# A nanobody at the surface of a TPR-like protein

The target is a TPR-like protein from leotiomyceta.

Target sequence: MYMRALQGYEEVLGPKHTSTLDTVNNLGLLYSDQGNLKESEEMYMRALQGFEETLDAETLPRYRPALDTIWNLGDLFAAKGEVHKAKTIGLRVNYYLLIIRKESSQTT

Starting nanobody: QVQLQESGGGLVQAGGSLRLSCAVSGITFSKYHMYWYRQAPGKQRELVAIISSMGSTGYADSAKGRFTISRDNTKNTVYLQMDNLKPEDTAVYYCNAARGTLDYWGQGTQVTVSS

All structures and outcomes described here are model predictions, and none has been measured in an experiment.

## CDR2 and CDR3 against the target's helices

The first variant combines p.Met54Arg and p.Gly100Asn, with residues numbered sequentially along each chain. The nanobody's Met54, in CDR2, rests against target Asp75 and hydrogen-bonds to it through the backbone. Gly100, in CDR3, makes a backbone hydrogen bond to target Asp68. The pair is predicted to impair binding severely, so the starting design remains the parent sequence, the best so far on which each variant is built. No reliable pose emerges. Glycine may suit a tight spot in the loop, but either mutation could be responsible.

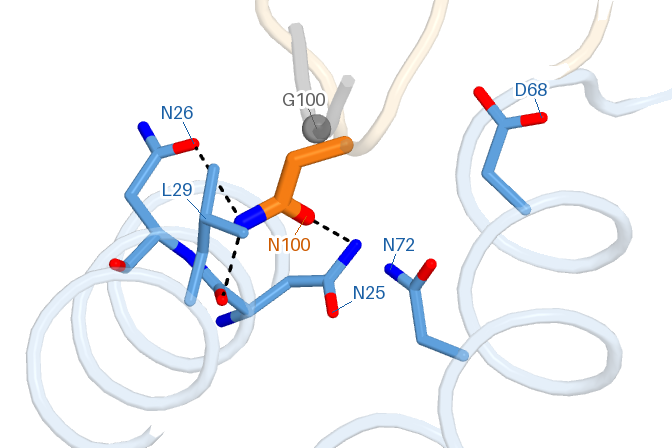
The p.Gly100Asn site near target Asn26, Leu29 and Asp68, with the old side chain in gray, the new one in orange and target residues in blue. The close-ups each come from a single predicted structure, whose polar contacts are dashed; the text counts only contacts that most of the models share.

Next, p.Gly58Asp replaces a CDR2 glycine that only grazes target Trp71 and Leu97. Predicted affinity is essentially unchanged, and the mutation is not kept. Asp58 lies against target Leu97 and forms a salt bridge with target Arg101. The cost of drawing a charged group out of water may cancel that gain.

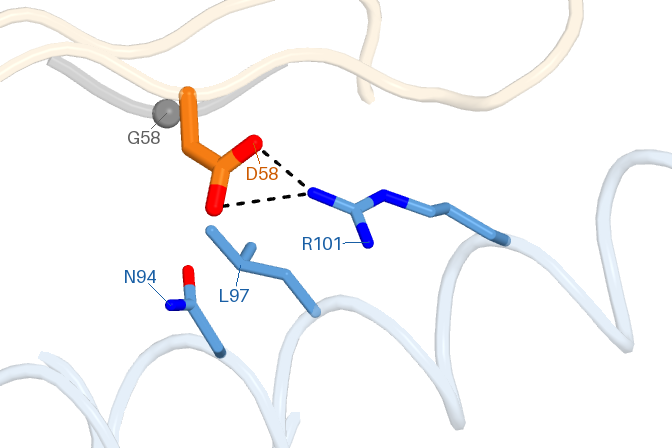
The p.Gly58Asp site with target Asn94, Leu97 and Arg101.

In CDR3, p.Arg99Phe exchanges an arginine that leans on target Leu29 and forms a salt bridge with target Asp33. The predicted effect is strongly negative, and Arg99 stays. The variant cannot be placed with confidence. Arginine offers a hydrocarbon stem for the leucine and a positive tip for the aspartate, whereas phenylalanine supplies only nonpolar surface, which probably explains the loss.

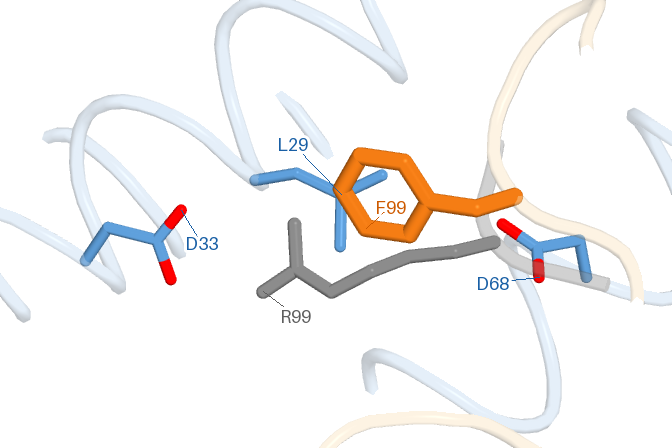
The p.Arg99Phe variant laid onto the parent's pose, with target Leu29, Asp33 and Asp68.

With p.Ser53Ala, CDR2 changes at a serine that hydrogen-bonds to target Asp75 through both backbone and side chain. This mutation is expected to enhance affinity, and it enters the parent sequence. Ala53 keeps the backbone bond. The hydroxyl may have contributed too little to repay its desolvation, though the contacts alone do not explain the gain.

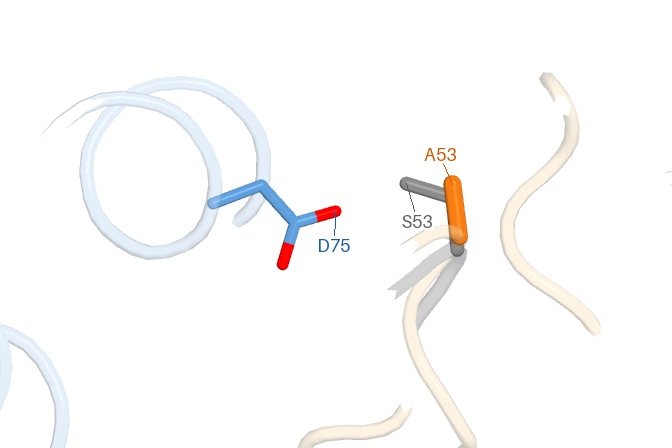
The p.Ser53Ala site beside target Asp75.

## The contacts with Asp75 and Arg64

One variant brings together p.Tyr35Lys, p.Ser52Tyr and p.Thr101Lys. Tyr35, in CDR1, contacts target Arg64 and Leu67, while Ser52 touches target Trp71 and hydrogen-bonds to Asp75. Thr101 sits against target Asp22 and hydrogen-bonds to Asn26. A large drop in affinity is predicted, and the parent sequence stands. No dependable pose is found. Longer side chains may not fit where serine and threonine make close polar contacts, but the three effects cannot be separated.

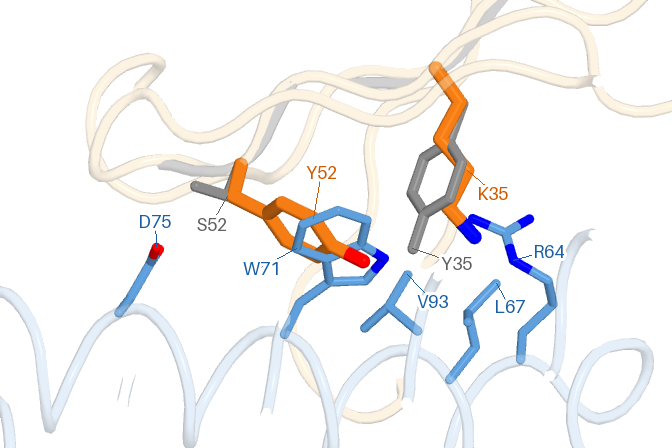
The p.Ser52Tyr and p.Tyr35Lys sites laid onto the parent's pose, with target Arg64, Leu67, Trp71 and Asp75.

Another combines p.Ser52Val, p.Asn96Gln and p.Gly100Gln. All three original residues make hydrogen bonds to the target: Ser52 to Asp75, Asn96 in CDR3 to Arg64, and the Gly100 backbone to Asp68. The combination is expected to reduce affinity sharply and is dropped. Its placement is again uncertain. Valine cannot reproduce the serine's side-chain bond, and glutamine may crowd the glycine site, although neither explanation is tested alone.

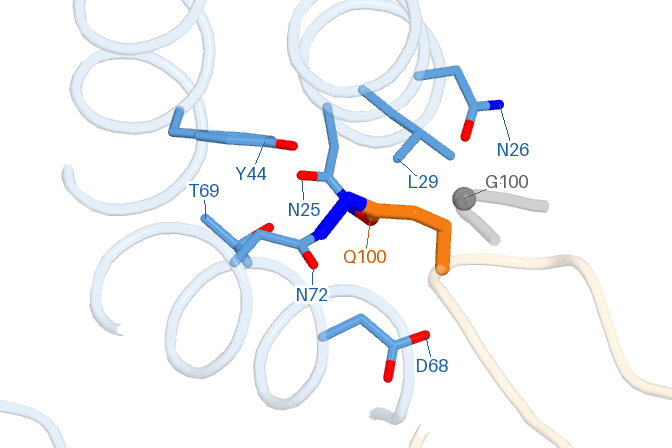
The p.Gly100Gln site with target Asn26, Leu29, Asp68 and Asn72.

## CDR2 and the surroundings of Trp71

The mutations p.Gly58Ser, p.Tyr59Phe and p.Asn96Leu come as a set. Gly58 is only in marginal contact with target Trp71 and Leu97, Tyr59 brushes Leu97, and Asn96 hydrogen-bonds to target Arg64. Together they are predicted to improve binding, and all three join Ala53 in the parent sequence.

Ser58 now meets target Trp71 and hydrogen-bonds to Asn94, Phe59 remains peripheral, and Leu96 rests against target Arg64. The nanobody's His33, Ser56 and Ala98 also gain packing against target Asp68, Trp71 and Arg64, respectively. A closer overall fit is a plausible cause, but this variant cannot assign the credit.

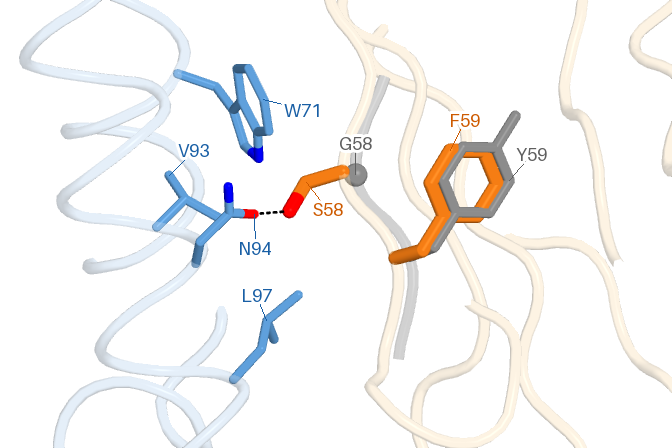
The p.Gly58Ser and p.Tyr59Phe sites with target Trp71, Asn94 and Leu97.

Nearby, p.Met54Leu is paired with p.Ser56Gly. Met54 covers target Asp75 and Ala79, and Ser56 lies against target Trp71. The predicted effect is neutral, so neither is adopted. Leu54 retains the packing and backbone bond to Asp75 but loses Ala79, while Gly56 hardly reaches Trp71. These side-chain contacts appear to allow some latitude.

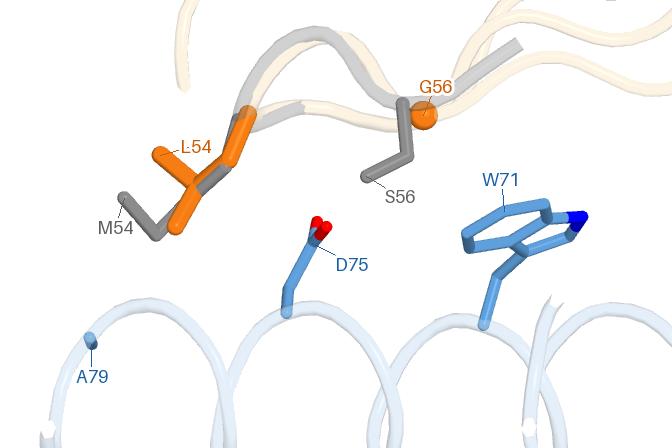
The p.Met54Leu and p.Ser56Gly sites with target Trp71, Asp75 and Ala79.

The pair p.Ala53Arg and p.Ser58Asp alters the residue whose backbone bonds to target Asp75 and the serine that contacts target Trp71 and Asn94. It is predicted to impair binding greatly, leaving the parent sequence as it is. Arg53 keeps the backbone bond without forming a salt bridge. Asp58 touches target Trp71 and Leu97 but loses the Asn94 bond, and the nanobody's His33 no longer packs against target Asp68. Aspartate was earlier no better than glycine at 58, so it may forfeit serine's advantage, and the bulk of Arg53 may add to the cost.

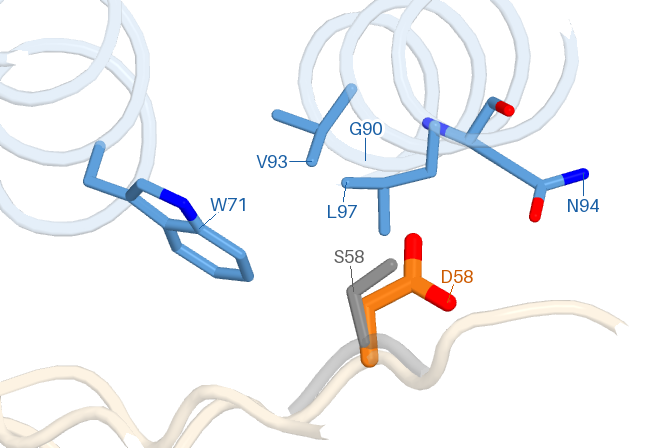
The p.Ser58Asp site with target Trp71, Asn94 and Leu97.

## CDR3 around Arg64

Within CDR3, p.Ala98Glu, p.Gly100Tyr and p.Asp103Trp all affect partners of target Arg64. Ala98 lies against it, Asp103 forms a salt bridge with it, and the Gly100 backbone bonds to both it and target Asp68. Affinity is expected to fall steeply, and the variant is set aside. It has no trustworthy pose. Adding so much volume to one loop may prevent a close approach, and tryptophan also removes the charge at 103.

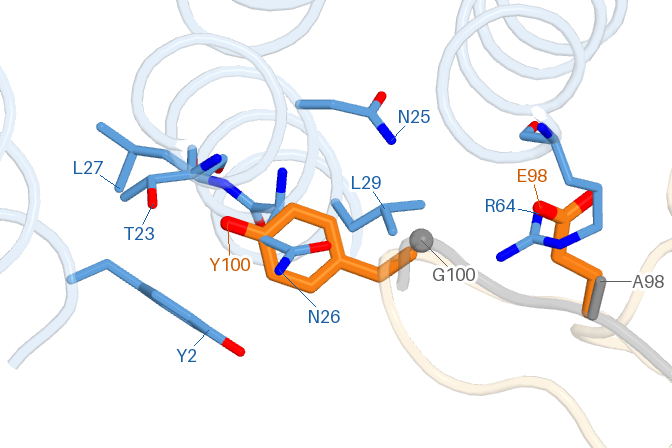
The p.Gly100Tyr and p.Ala98Glu sites laid onto the parent's pose, with target Asn26, Leu29 and Arg64.

The variant carrying p.Ser56Glu, p.Ala98Thr and p.Asp103Gly revisits the serine beside target Trp71 and the alanine and aspartate that engage target Arg64. Its predicted effect is markedly negative, and nothing is carried forward. Glu56 still touches Trp71, Thr98 adds a hydrogen bond to target Asp68, and the nanobody's Tyr35 gains contact with target Leu67. Gly103, however, scarcely reaches Arg64. Leaving that arginine without a polar partner at 103 may outweigh the gains, though the other mutations could also be costly.

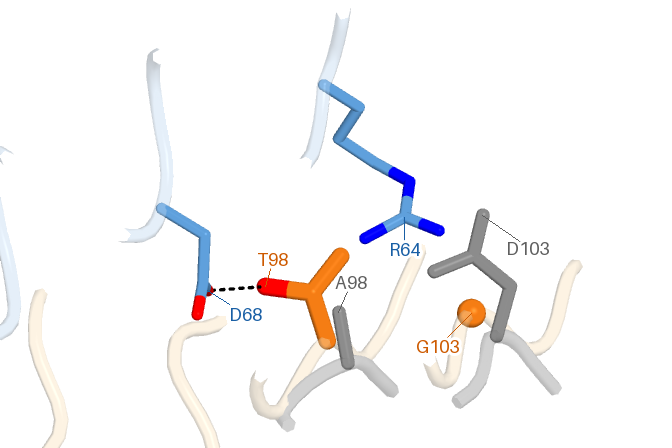
The p.Ala98Thr and p.Asp103Gly sites with target Arg64 and Asp68.

## The surface facing Trp71 and Arg64

In p.Ile50Leu with p.Leu102Tyr, the original isoleucine lies against target Trp71, and the CDR3 leucine only skims target Arg64. The pair is expected to reduce affinity and is not retained. Leu50 and Tyr102 keep much the same contacts, but the nanobody's His33 loses its packing against target Asp68. A small shift in fit is possible, yet the contacts give no clear cause.

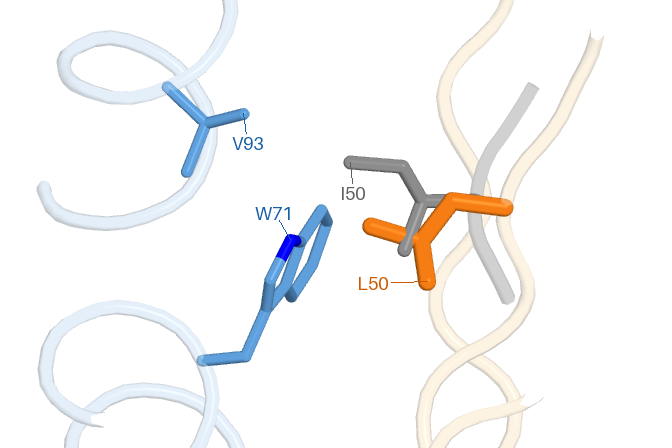
The p.Ile50Leu site with target Trp71 and Val93.

Consider p.Tyr35Trp, p.Ile50Val and p.Asp103Gln together. Tyr35 adjoins target Arg64, Ile50 adjoins target Trp71, and Asp103 supplies the salt bridge to Arg64. Binding is predicted to stay about the same, and the parent sequence is retained. Trp35 spreads across target Arg64, Leu67 and Trp71, Val50 still reaches Trp71, and Gln103 hydrogen-bonds to Arg64. The salt bridge is thus dispensable in this setting, perhaps because a hydrogen bond and broader packing compensate.

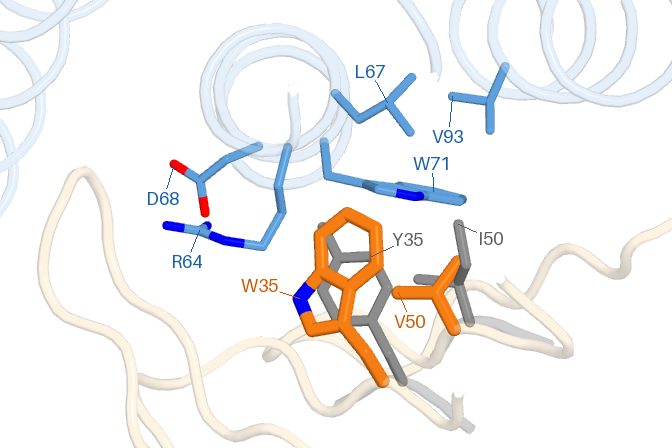
The p.Tyr35Trp and p.Ile50Val sites with target Arg64, Leu67 and Trp71.

The same neighbors of target Arg64 and Trp71 change in p.Tyr35Arg with p.Ile50Phe. Here the predicted effect is positive, and both mutations pass into the parent sequence. Arg35 forms a salt bridge with target Asp68 while lying against Arg64, despite their like charges, and Phe50 sets an aromatic ring against Trp71.

Some contacts disappear: Ser52 no longer packs against target Trp71, and the hydrogen bonds from Ser58 to target Asn94 and from Gly100 to target Asp68 are lost. The new charge pair and aromatic contact may more than compensate, but their shares are unknown. Lysine at 35 appeared in an unfavorable combination, so positive charge there is no guarantee.

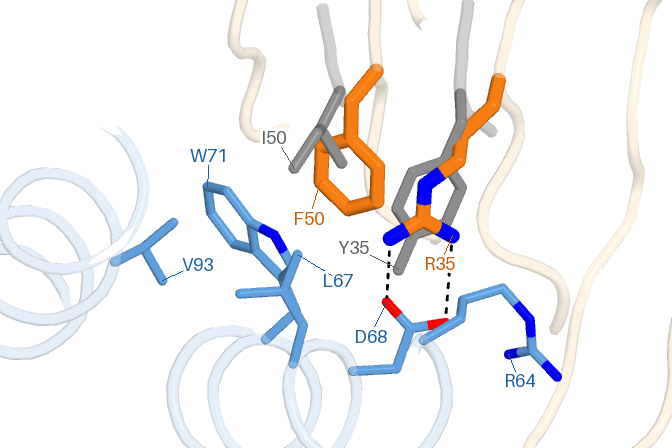
The p.Tyr35Arg and p.Ile50Phe sites with target Arg64, Asp68 and Trp71.

The reversion p.Ser58Gly removes a side chain that rests against target Trp71. On its own it is predicted to impair binding substantially, so Ser58 stays. Gly58 makes only glancing contact with target Trp71 and Leu97, and added packing between the nanobody's Asp103 and target Arg64 does not offset the change. Because this parent already lacks the Asn94 bond, serine's value probably lies in filling space beside Trp71 or restraining the backbone.

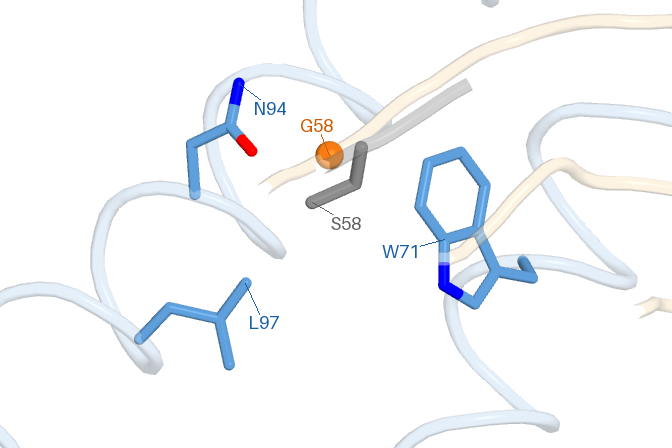
The p.Ser58Gly site with target Trp71, Asn94 and Leu97.

A further variant joins p.Ser52Asn, p.Leu96Tyr and p.Asp103Asn. Ser52 hydrogen-bonds to target Asp75, Leu96 now only brushes target Arg64, and Asp103 forms the salt bridge with Arg64. These mutations are expected to reduce affinity greatly and are discarded. No convincing pose is obtained. Crowding at 52 or 96 is possible, and the lost charge at 103 need not be the whole explanation, since glutamine was tolerated there in another combination.

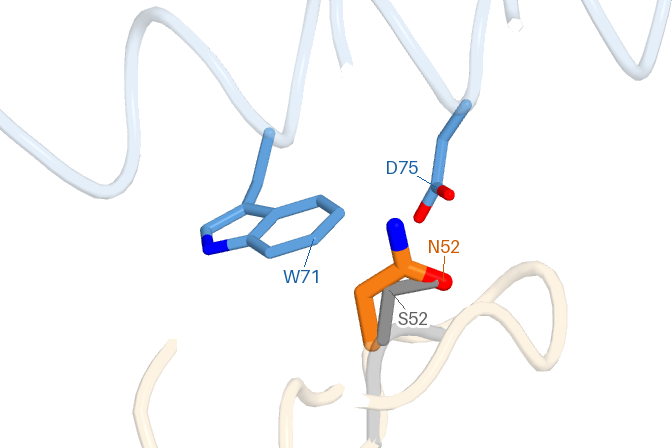
The p.Ser52Asn site laid onto the parent's pose, with target Trp71 and Asp75.

## The interface as a whole

The best design carries p.Tyr35Arg, p.Ile50Phe, p.Ser53Ala, p.Gly58Ser, p.Tyr59Phe and p.Asn96Leu. It is predicted to bind far better than the starting nanobody, and its interface is modelled with confidence.

Final sequence: QVQLQESGGGLVQAGGSLRLSCAVSGITFSKYHMRWYRQAPGKQRELVAFISAMGSTSFADSAKGRFTISRDNTKNTVYLQMDNLKPEDTAVYYCLAARGTLDYWGQGTQVTVSS

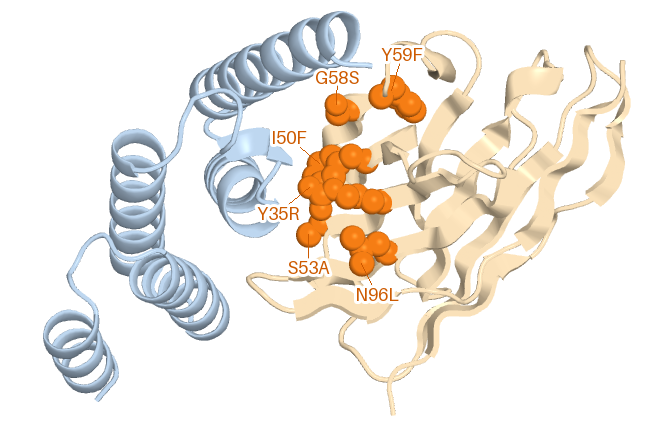
The final complex, with the target in pale blue, the nanobody in pale orange and side chains that differ from the start as orange spheres.

The predictions favor close coverage of target Trp71, provided here by the nanobody's His33, Phe50, Ser56 and Ser58. At 58, serine is clearly preferred to glycine. Target Asp75 is met by the Ser52 hydroxyl and the backbones of 53 and 54, with alanine favored over serine at 53.

Around this center, the predictions favor complementary charges. The nanobody's Lys31 and Arg99 pair with target Asp33, Arg35 with target Asp68, Asp61 with target Arg101, and Asp103 with target Arg64. Of these, only Arg99 is tested alone, and the benefit of Arg35 is seen together with Phe50. CDR3 also fits closely through small residues, with Ala98 and Gly100 at target Arg64 and Thr101 at target Asn26.

The changes to avoid are phenylalanine at 99, glycine at 58 and, more tentatively, larger residues at 52, 53, 98, 100 and 101, which fare poorly but appear only in combinations. An added salt bridge or hydrogen bond does not by itself ensure better predicted binding, so each contact has to be judged by how it fits with its neighbors.